Student: The target is PDZ domain-containing protein 8 (Pdzd8) from Drosophila melanogaster: HQESLRRASALVSLNFVMQFLFHEFKNSNRVRKWFYRKLSIELDELISKTTTGKLLDKLTIKELELGDQFPDVKSLSVHNVELDKDEQRIENLDLLLDINYVGNFTTSIDADMVLGKKGSITLRVKQLSGMARLQFTRKPYTHWSISFLGDPELILDIESKYQGRQMQSNITNLISNQIRKAVRRKHTLPNYKLRYKP

The starting antibody Fv is: VH: QVQLVQSGAEVKKPGASVKVSCKASGGTFSNYAIHWVRQAPGQGLEWIGYIIPLWGIANYNQKFKNRVTMTRDTSTSTAYMELSRLRSEDTAVYYCARGSYTSSGYEYFDYWGQGTTLTVSS VL: DIQMTQSPSSLSASVGDRVTITCKASQSVSYSGDSYMNWYQQKPGKAPKLLIYAASSLQSGVPSRFSGSGSGTDFTLTISPVQAEDFATYYCQQSYDDPYTFGAGTKLELK

Computed backbone of the complex, before any changes:
Amino acid sequence: HQESLRRASALVSLNFVMQFLFHEFKNSNRVRKWFYRKLSIELDELISKTTTGKLLDKLTIKELELGDQFPDVKSLSVHNVELDKDEQRIENLDLLLDINYVGNFTTSIDADMVLGKKGSITLRVKQLSGMARLQFTRKPYTHWSISFLGDPELILDIESKYQGRQMQSNITNLISNQIRKAVRRKHTLPNYKLRYKP
Amino acid sequence: QVQLVQSGAEVKKPGASVKVSCKASGGTFSNYAIHWVRQAPGQGLEWIGYIIPLWGIANYNQKFKNRVTMTRDTSTSTAYMELSRLRSEDTAVYYCARGSYTSSGYEYFDYWGQGTTLTVSS
Amino acid sequence: DIQMTQSPSSLSASVGDRVTITCKASQSVSYSGDSYMNWYQQKPGKAPKLLIYAASSLQSGVPSRFSGSGSGTDFTLTISPVQAEDFATYYCQQSYDDPYTFGAGTKLELK
């Protein structure tokens, strides 16, 4: 009982600190540029790896809003720690985090499509929840990586336009289905990782 | 009232091709996925793939990827499925079905065509 | 491919009975609070008719004597009470991942 209370207090403190740092730095040019770069990489992969990418010439991020909350950490554990030969430094550190995100990350993407057609999608992340692995390693170079274990819960709001007009609701809902399916395939595989250099 | 009307029965020899049509009426054609499903005699149902008529994009069951082509003609509200290099095991009833979506993006098939019987025999 | 195992393959019942048909997926077909399981009814010479989508949601125009339940890998269609028009073949179908797959069917026959 006493140990449970101490663990709960530590998680509250962690979440407070992370929310504080998020709000202090979410508008910094460096942080926003990092997110822009990561999203651009994912969009390029979408174009090159999907059948729907055949319709797309170019995707342009029009808006990127990091939202109003940092992910809430429901549990945190050290999964693995490895030290170097001299036991002076950490070579690997694996953390498992059970997270819940409801911060409304929002991005607007313009699509230049074949035959001069134009589309746009506004995507808002209403919820992202699941067990994440946060890994520090020095091999082959020093970096952090993050990945999800299993199927994260992902809820998206999507608005879409084609040729400047809002799409009929069924076609927007179809697009939502396609995105959710693609995310399910990519982000529920055990091998998926998003790497972050310090 | 939404209705899907398919082309009539076909008899083909092995190695030939067949093109089945699915004409939609009573609703908007372009904004709904059209799926194709077949049923061999005495067997269950097998999904072939779908087309999104607005853009003409298709996605195929990998089993049929090199033998199936799905197209549409938005001016006539008609979807087509062509299956080539036919074999006797392609003998089946071929259905088209309309994909509708809930607001959360859950897909369900709300209307089905009457089916097109294909017989492949030497 | 996700394999769908339906049981029983056939079932005899009288009007007024409660019947239960099960469907087991070879892997979970649930994600983000949705269960990607549909149930269809098919009468001889007719196209399938959707009864239940998302495991438990009743399609418009389908009588409330049909109900669905389950999540993950195990799903159930229940008909109570069985009516004369319910003698048909029933199929489960997953829409979780491509290719969509169907169970082998359960034939409900008059006893």

What does the site look like?

Tutor: It centers on a helical stretch from Asn170 to Arg185, with a hydrophobic patch around Ile171 and Leu174 and a basic end carrying Arg180, Lys181, Arg184 and Arg185. The heavy chain (HC) covers the patch, and the light chain (LC) the basic end. Antibody residues carry these labels and are numbered sequentially along each chain; unlabelled residues are the target's. All structures and outcomes here are computed predictions, plausible but unconfirmed by experiment.

Student: Round one changes HC Tyr101 to Trp, LC Tyr31 to Leu and LC Asp98 to Glu. What happens?

Tutor: A large predicted loss against the parent, meaning the best design so far. In the parent, HC Tyr101 lies along the helix, LC Tyr31 rests on Pro152 and Arg184, and LC Asp98 pairs with Lys181 and Arg185. The variant cannot be placed reliably, so the cause is unclear.

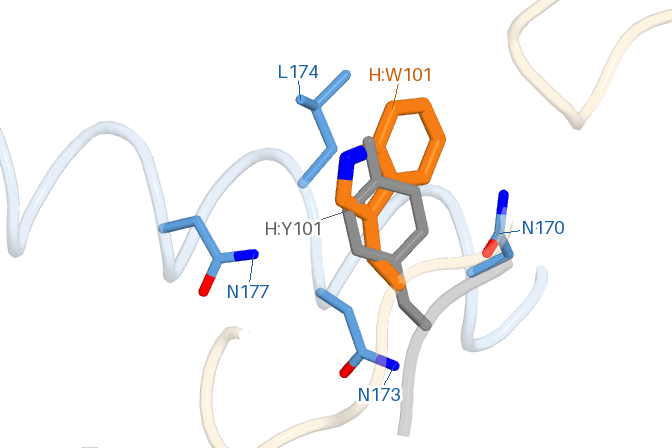
HC Tyr101 to Trp, old side chain gray and new orange, with target Asn170, Asn173, Leu174 and Asn177 in blue. Only one of the repeated predictions is pictured each time, with dashes for its possible hydrogen bonds; the discussion ignores those that don't recur across predictions.

Student: What about HC Tyr32 to Asn, HC Ala33 to Leu, HC Trp55 to Ile and LC Tyr31 to Asn?

Tutor: The calculation strongly disfavors them, again without a trustworthy pose. Three aromatic contacts go at once, including HC Trp55 against Tyr162, Met167 and Ile171. Lost packing is a plausible cause, though no single change can be blamed.

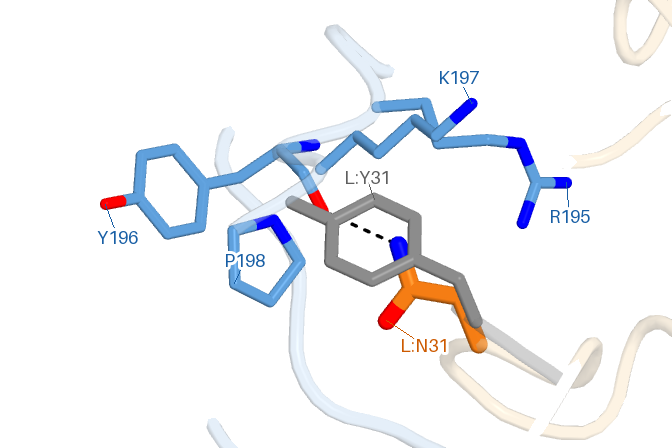
LC Tyr31 to Asn, with the old binder overlaid on the new pose, and target Arg195, Tyr196, Lys197 and Pro198.

Student: And HC Leu54 to Met, HC Trp55 to Phe and HC Ile57 to Phe?

Tutor: A slight predicted loss, so the starting design remains the parent. This CDR-H2 stretch stays hydrophobic: HC Met54 shifts from Ile171 to Tyr162, HC Phe55 trades Leu55 for Met113, and HC Phe57 adds Thr51. Hydrogen bonds to Asn177 and Arg180 disappear elsewhere, perhaps explaining the cost.

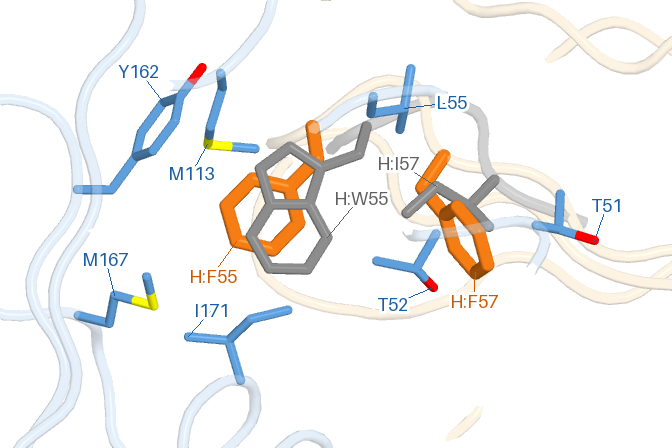
HC Trp55 to Phe and HC Ile57 to Phe, with target Thr52, Leu55, Met113, Tyr162 and Ile171.

Student: Round four combines HC Asn31 to Ser, HC Ala33 to Val, HC Leu54 to Ile, HC Ala58 to Pro and LC Ser30 to Arg.

Tutor: That set is favored and becomes the parent. HC Val33 packs against Leu174, which alanine only grazes, and LC Arg30 turns a marginal contact with Asp151 into a salt bridge. HC Ser31 gives up Ile171 but hydrogen-bonds to Gln168, while HC Ile54 and HC Pro58 hardly reach the target. The added packing and charge pairing may help, but neither is tested alone.

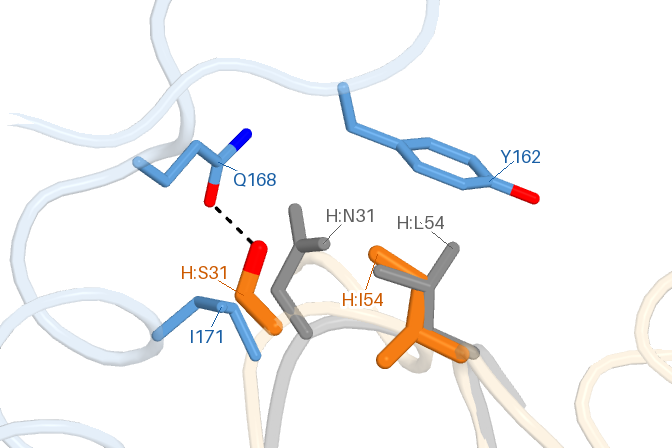
HC Asn31 to Ser and HC Leu54 to Ile, with target Tyr162, Gln168 and Ile171.

Student: How do HC Ser31 to Met and LC Asp97 to Tyr fare?

Tutor: They bring a large predicted loss. HC Met31 reaches Ile171 but forfeits the Gln168 hydrogen bond. In CDR-L3, LC Tyr97 lies against Arg185 and Leu189, replacing salt bridges to Arg184 and Arg185. Bulk seems a poor substitute for these polar interactions.

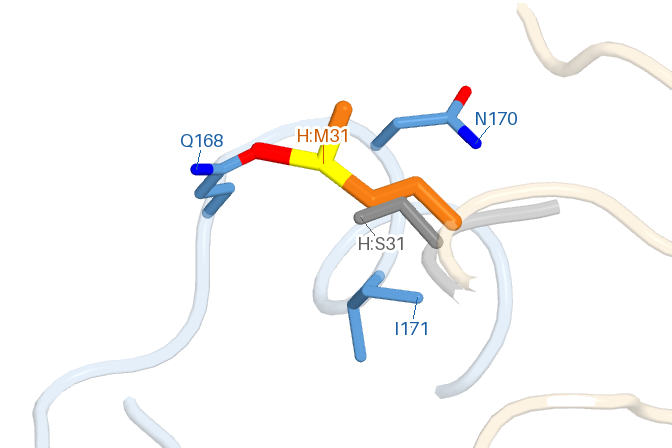
HC Ser31 to Met, with target Gln168, Asn170 and Ile171.

Student: Next come HC Ser103 to Asp, LC Tyr31 to Trp and LC Ser95 to Asn.

Tutor: A predicted gain, and all three carry forward. In CDR-L1, LC Trp31 keeps tyrosine's contacts, adds Leu154 and Val183, and hydrogen-bonds to Thr188. A broad ring plausibly suits this surface of nonpolar side chains and arginine stems. The other two positions only skim the target before and after, though they may contribute.

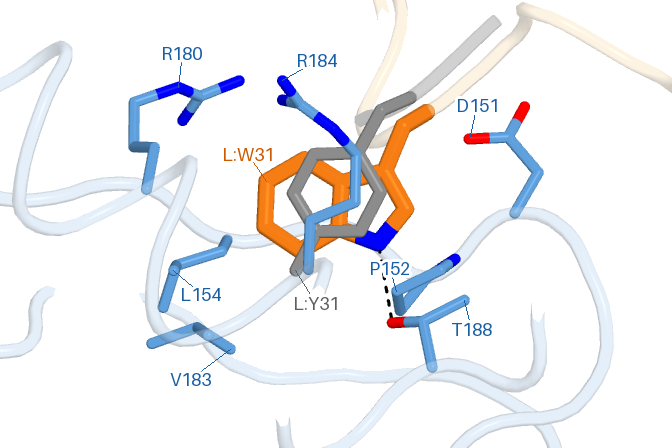
LC Tyr31 to Trp, with target Pro152, Leu154, Val183, Arg184 and Thr188.

Student: What of HC Ile57 to Phe, HC Asp103 to Ser and LC Trp31 to Phe?

Tutor: The prediction is about level, so the parent stays. LC Phe31 holds all of tryptophan's partners except Thr188, HC Phe57 adds Met113, and HC Ser103 remains peripheral. LC Asp34 loses its salt bridge to Arg180, so gains and losses may cancel.

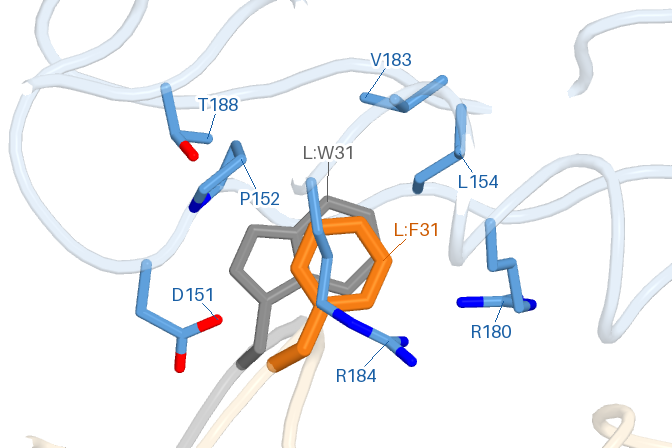
LC Trp31 to Phe, with target Pro152, Leu154, Arg180 and Thr188.

Student: And HC Asp103 to Ser alone?

Tutor: Essentially no predicted difference, and aspartate stays. Either residue merely brushes Asn173. This suggests that round six owes its gain to one or both LC changes.

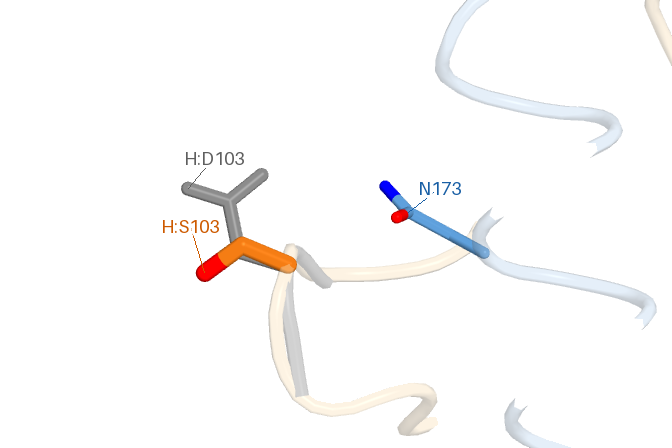
HC Asp103 to Ser, with target Asn173.

Student: Round nine pairs HC Thr102 to Asp with LC Trp31 to Phe.

Tutor: The calculation is indifferent, and neither is kept. HC Asp102 hydrogen-bonds to Asn173 through its backbone, as threonine does, which may explain the tolerance. LC Phe31 again loses Thr188, while its backbone bonds to Asp151.

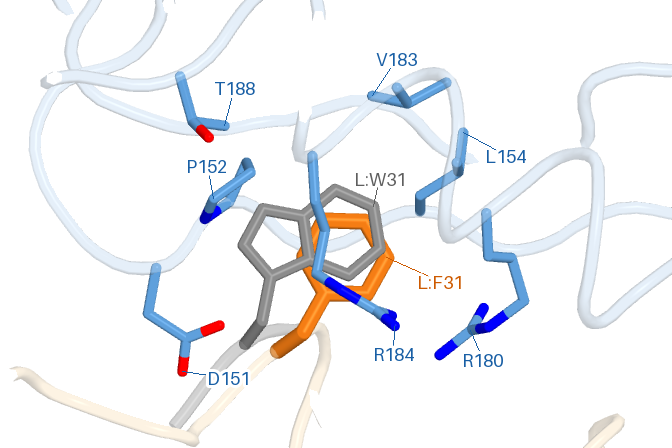
LC Trp31 to Phe, with target Asp151, Pro152, Val183 and Thr188.

Student: What about HC Lys65 to Glu and HC Gly99 to Ala?

Tutor: A computed tie, leaving the parent in place. HC position 65 is in the framework, with no lasting target contact under either charge. In CDR-H3, HC Ala99 scarcely meets Asn170, just like glycine.

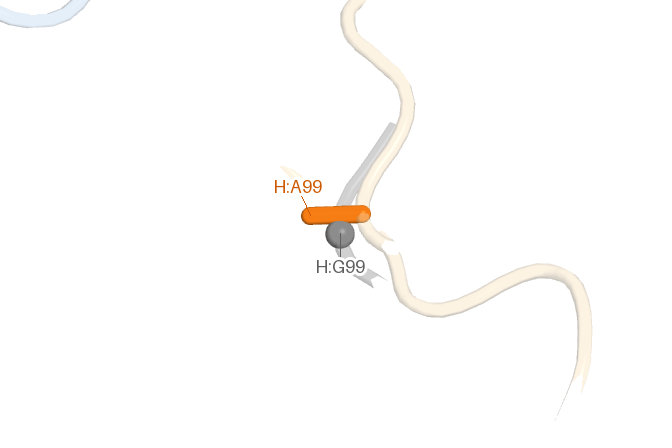
HC Gly99 to Ala, with no target residue near enough to draw.

Student: And HC Ile57 to Tyr with LC Trp31 to Phe?

Tutor: Neither favored nor disfavored, so the parent stands. HC Tyr57 keeps Thr52 and Leu55, adding contact with Thr51 and a hydrogen bond to Thr52, while LC Phe31 lets go of Thr188. A new hydrogen bond need not pay, since it replaces bonds to water.

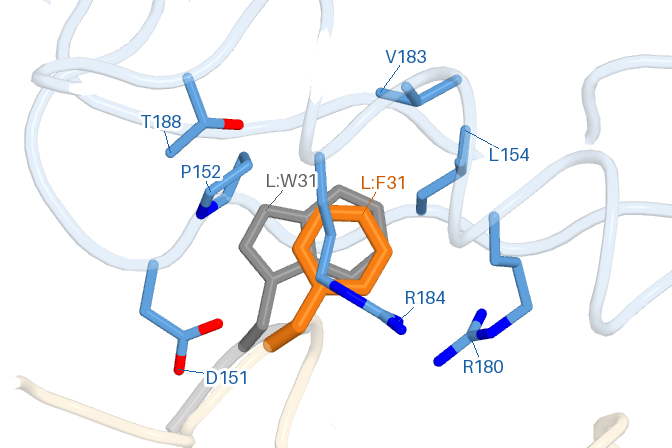
LC Trp31 to Phe, with target Leu154, Val183, Arg184 and Thr188.

Student: Round twelve has HC Ile57 to Phe, HC Gly99 to Ala and LC Trp31 to Phe.

Tutor: A slight predicted gain makes this the parent. HC Phe57 extends its packing from Thr52 and Leu55 to Leu56, LC Phe31 retains everything but Thr188, and HC Ala99 stays marginal. Each change also appears in a neutral round, and the contacts do not clearly explain this combination's edge.

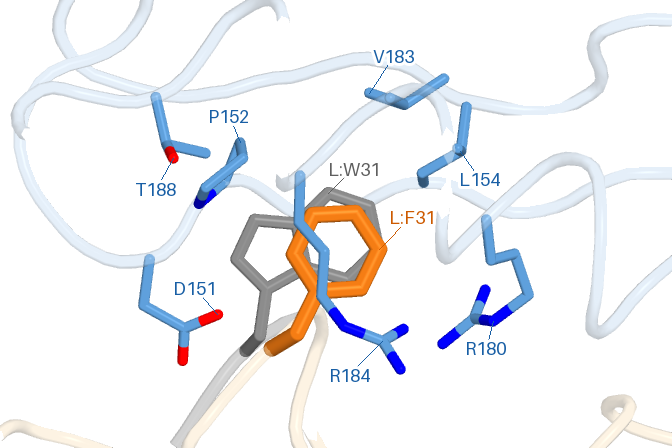
LC Trp31 to Phe, with target Pro152, Leu154, Arg180, Val183 and Arg184.

Student: How about HC Tyr50 to Thr and HC Tyr101 to Trp?

Tutor: The pair is disfavored by the calculation and dropped. HC Thr50 loses tyrosine's hydrogen bond to Gln178, presumably being too short. HC Trp101 still lies on the helix, but without the Asn177 contact or the backbone bond to Asn170. Both rounds containing it lose, although neither isolates it.

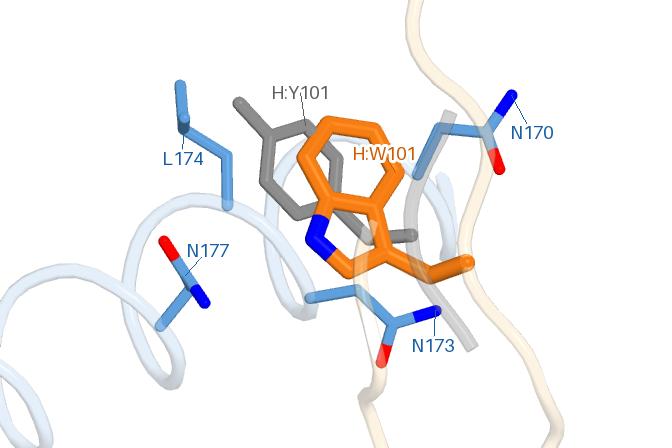
HC Tyr101 to Trp, with target Asn170, Asn173, Leu174 and Asn177.

Student: And HC Ser100 to Lys?

Tutor: No appreciable shift is predicted, so serine stays. Both residues sit at the fringe of Asn170, and lysine finds no acidic partner on the target.

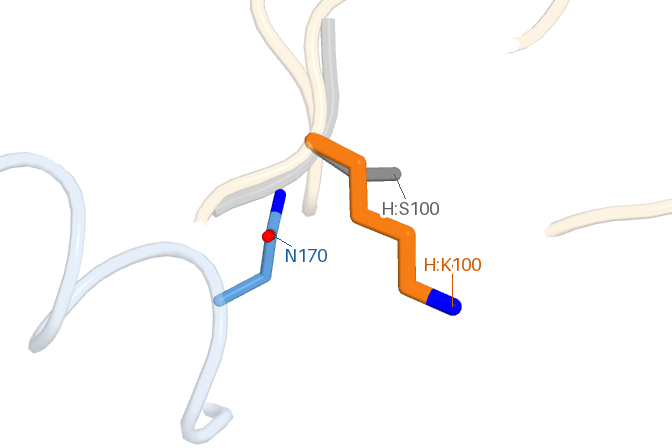
HC Ser100 to Lys, with target Asn170.

Student: Which design comes out best overall?

Tutor: The one from round twelve, a large predicted gain over the start. It carries HC Ser31, HC Val33, HC Ile54, HC Phe57, HC Pro58, HC Ala99, HC Asp103, LC Arg30, LC Phe31 and LC Asn95: VH: QVQLVQSGAEVKKPGASVKVSCKASGGTFSSYVIHWVRQAPGQGLEWIGYIIPIWGFPNYNQKFKNRVTMTRDTSTSTAYMELSRLRSEDTAVYYCARASYTDSGYEYFDYWGQGTTLTVSS VL: DIQMTQSPSSLSASVGDRVTITCKASQSVRFSGDSYMNWYQQKPGKAPKLLIYAASSLQSGVPSRFSGSGSGTDFTLTISPVQAEDFATYYCQQNYDDPYTFGAGTKLELK

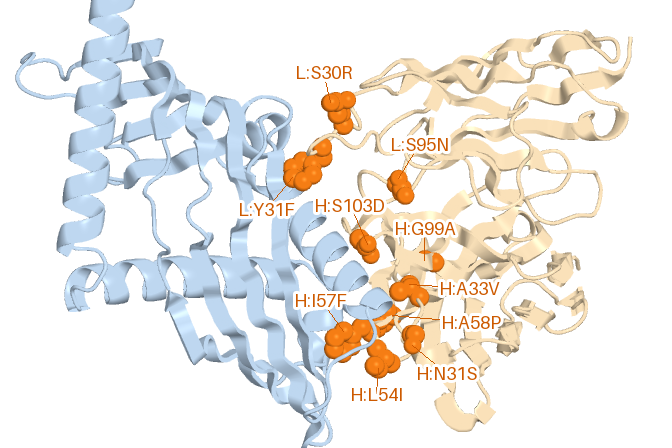
The final complex, target pale blue and binder pale orange, with side chains that differ from the start as orange spheres.

Student: So what does this target want from a binder?

Tutor: The predictions favor nonpolar cover for the hydrophobic patch: HC Val33 and HC Ile52 on Leu174, HC Trp55 among Tyr162, Met167 and Ile171, and HC Phe57 on Leu55 and Leu56. Along the helix, they favor keeping HC Tyr50 and HC Tyr101, with small, polar HC Ser31 beside Gln168.

At the basic end, they favor an aromatic at LC position 31, where Phe and Trp perform similarly. Around it sit complementary charges: LC Asp34, LC Asp97 and LC Asp98 facing Arg180, Lys181 and Arg185, and LC Arg30 facing Asp151. HC positions 65, 100, 102 and 103 appear tolerant of the changes tried.

The cautions all come from combined changes. They argue against stripping aromatic contacts, shortening HC Tyr50, enlarging HC Tyr101, or trading salt bridges and hydrogen bonds for bulk.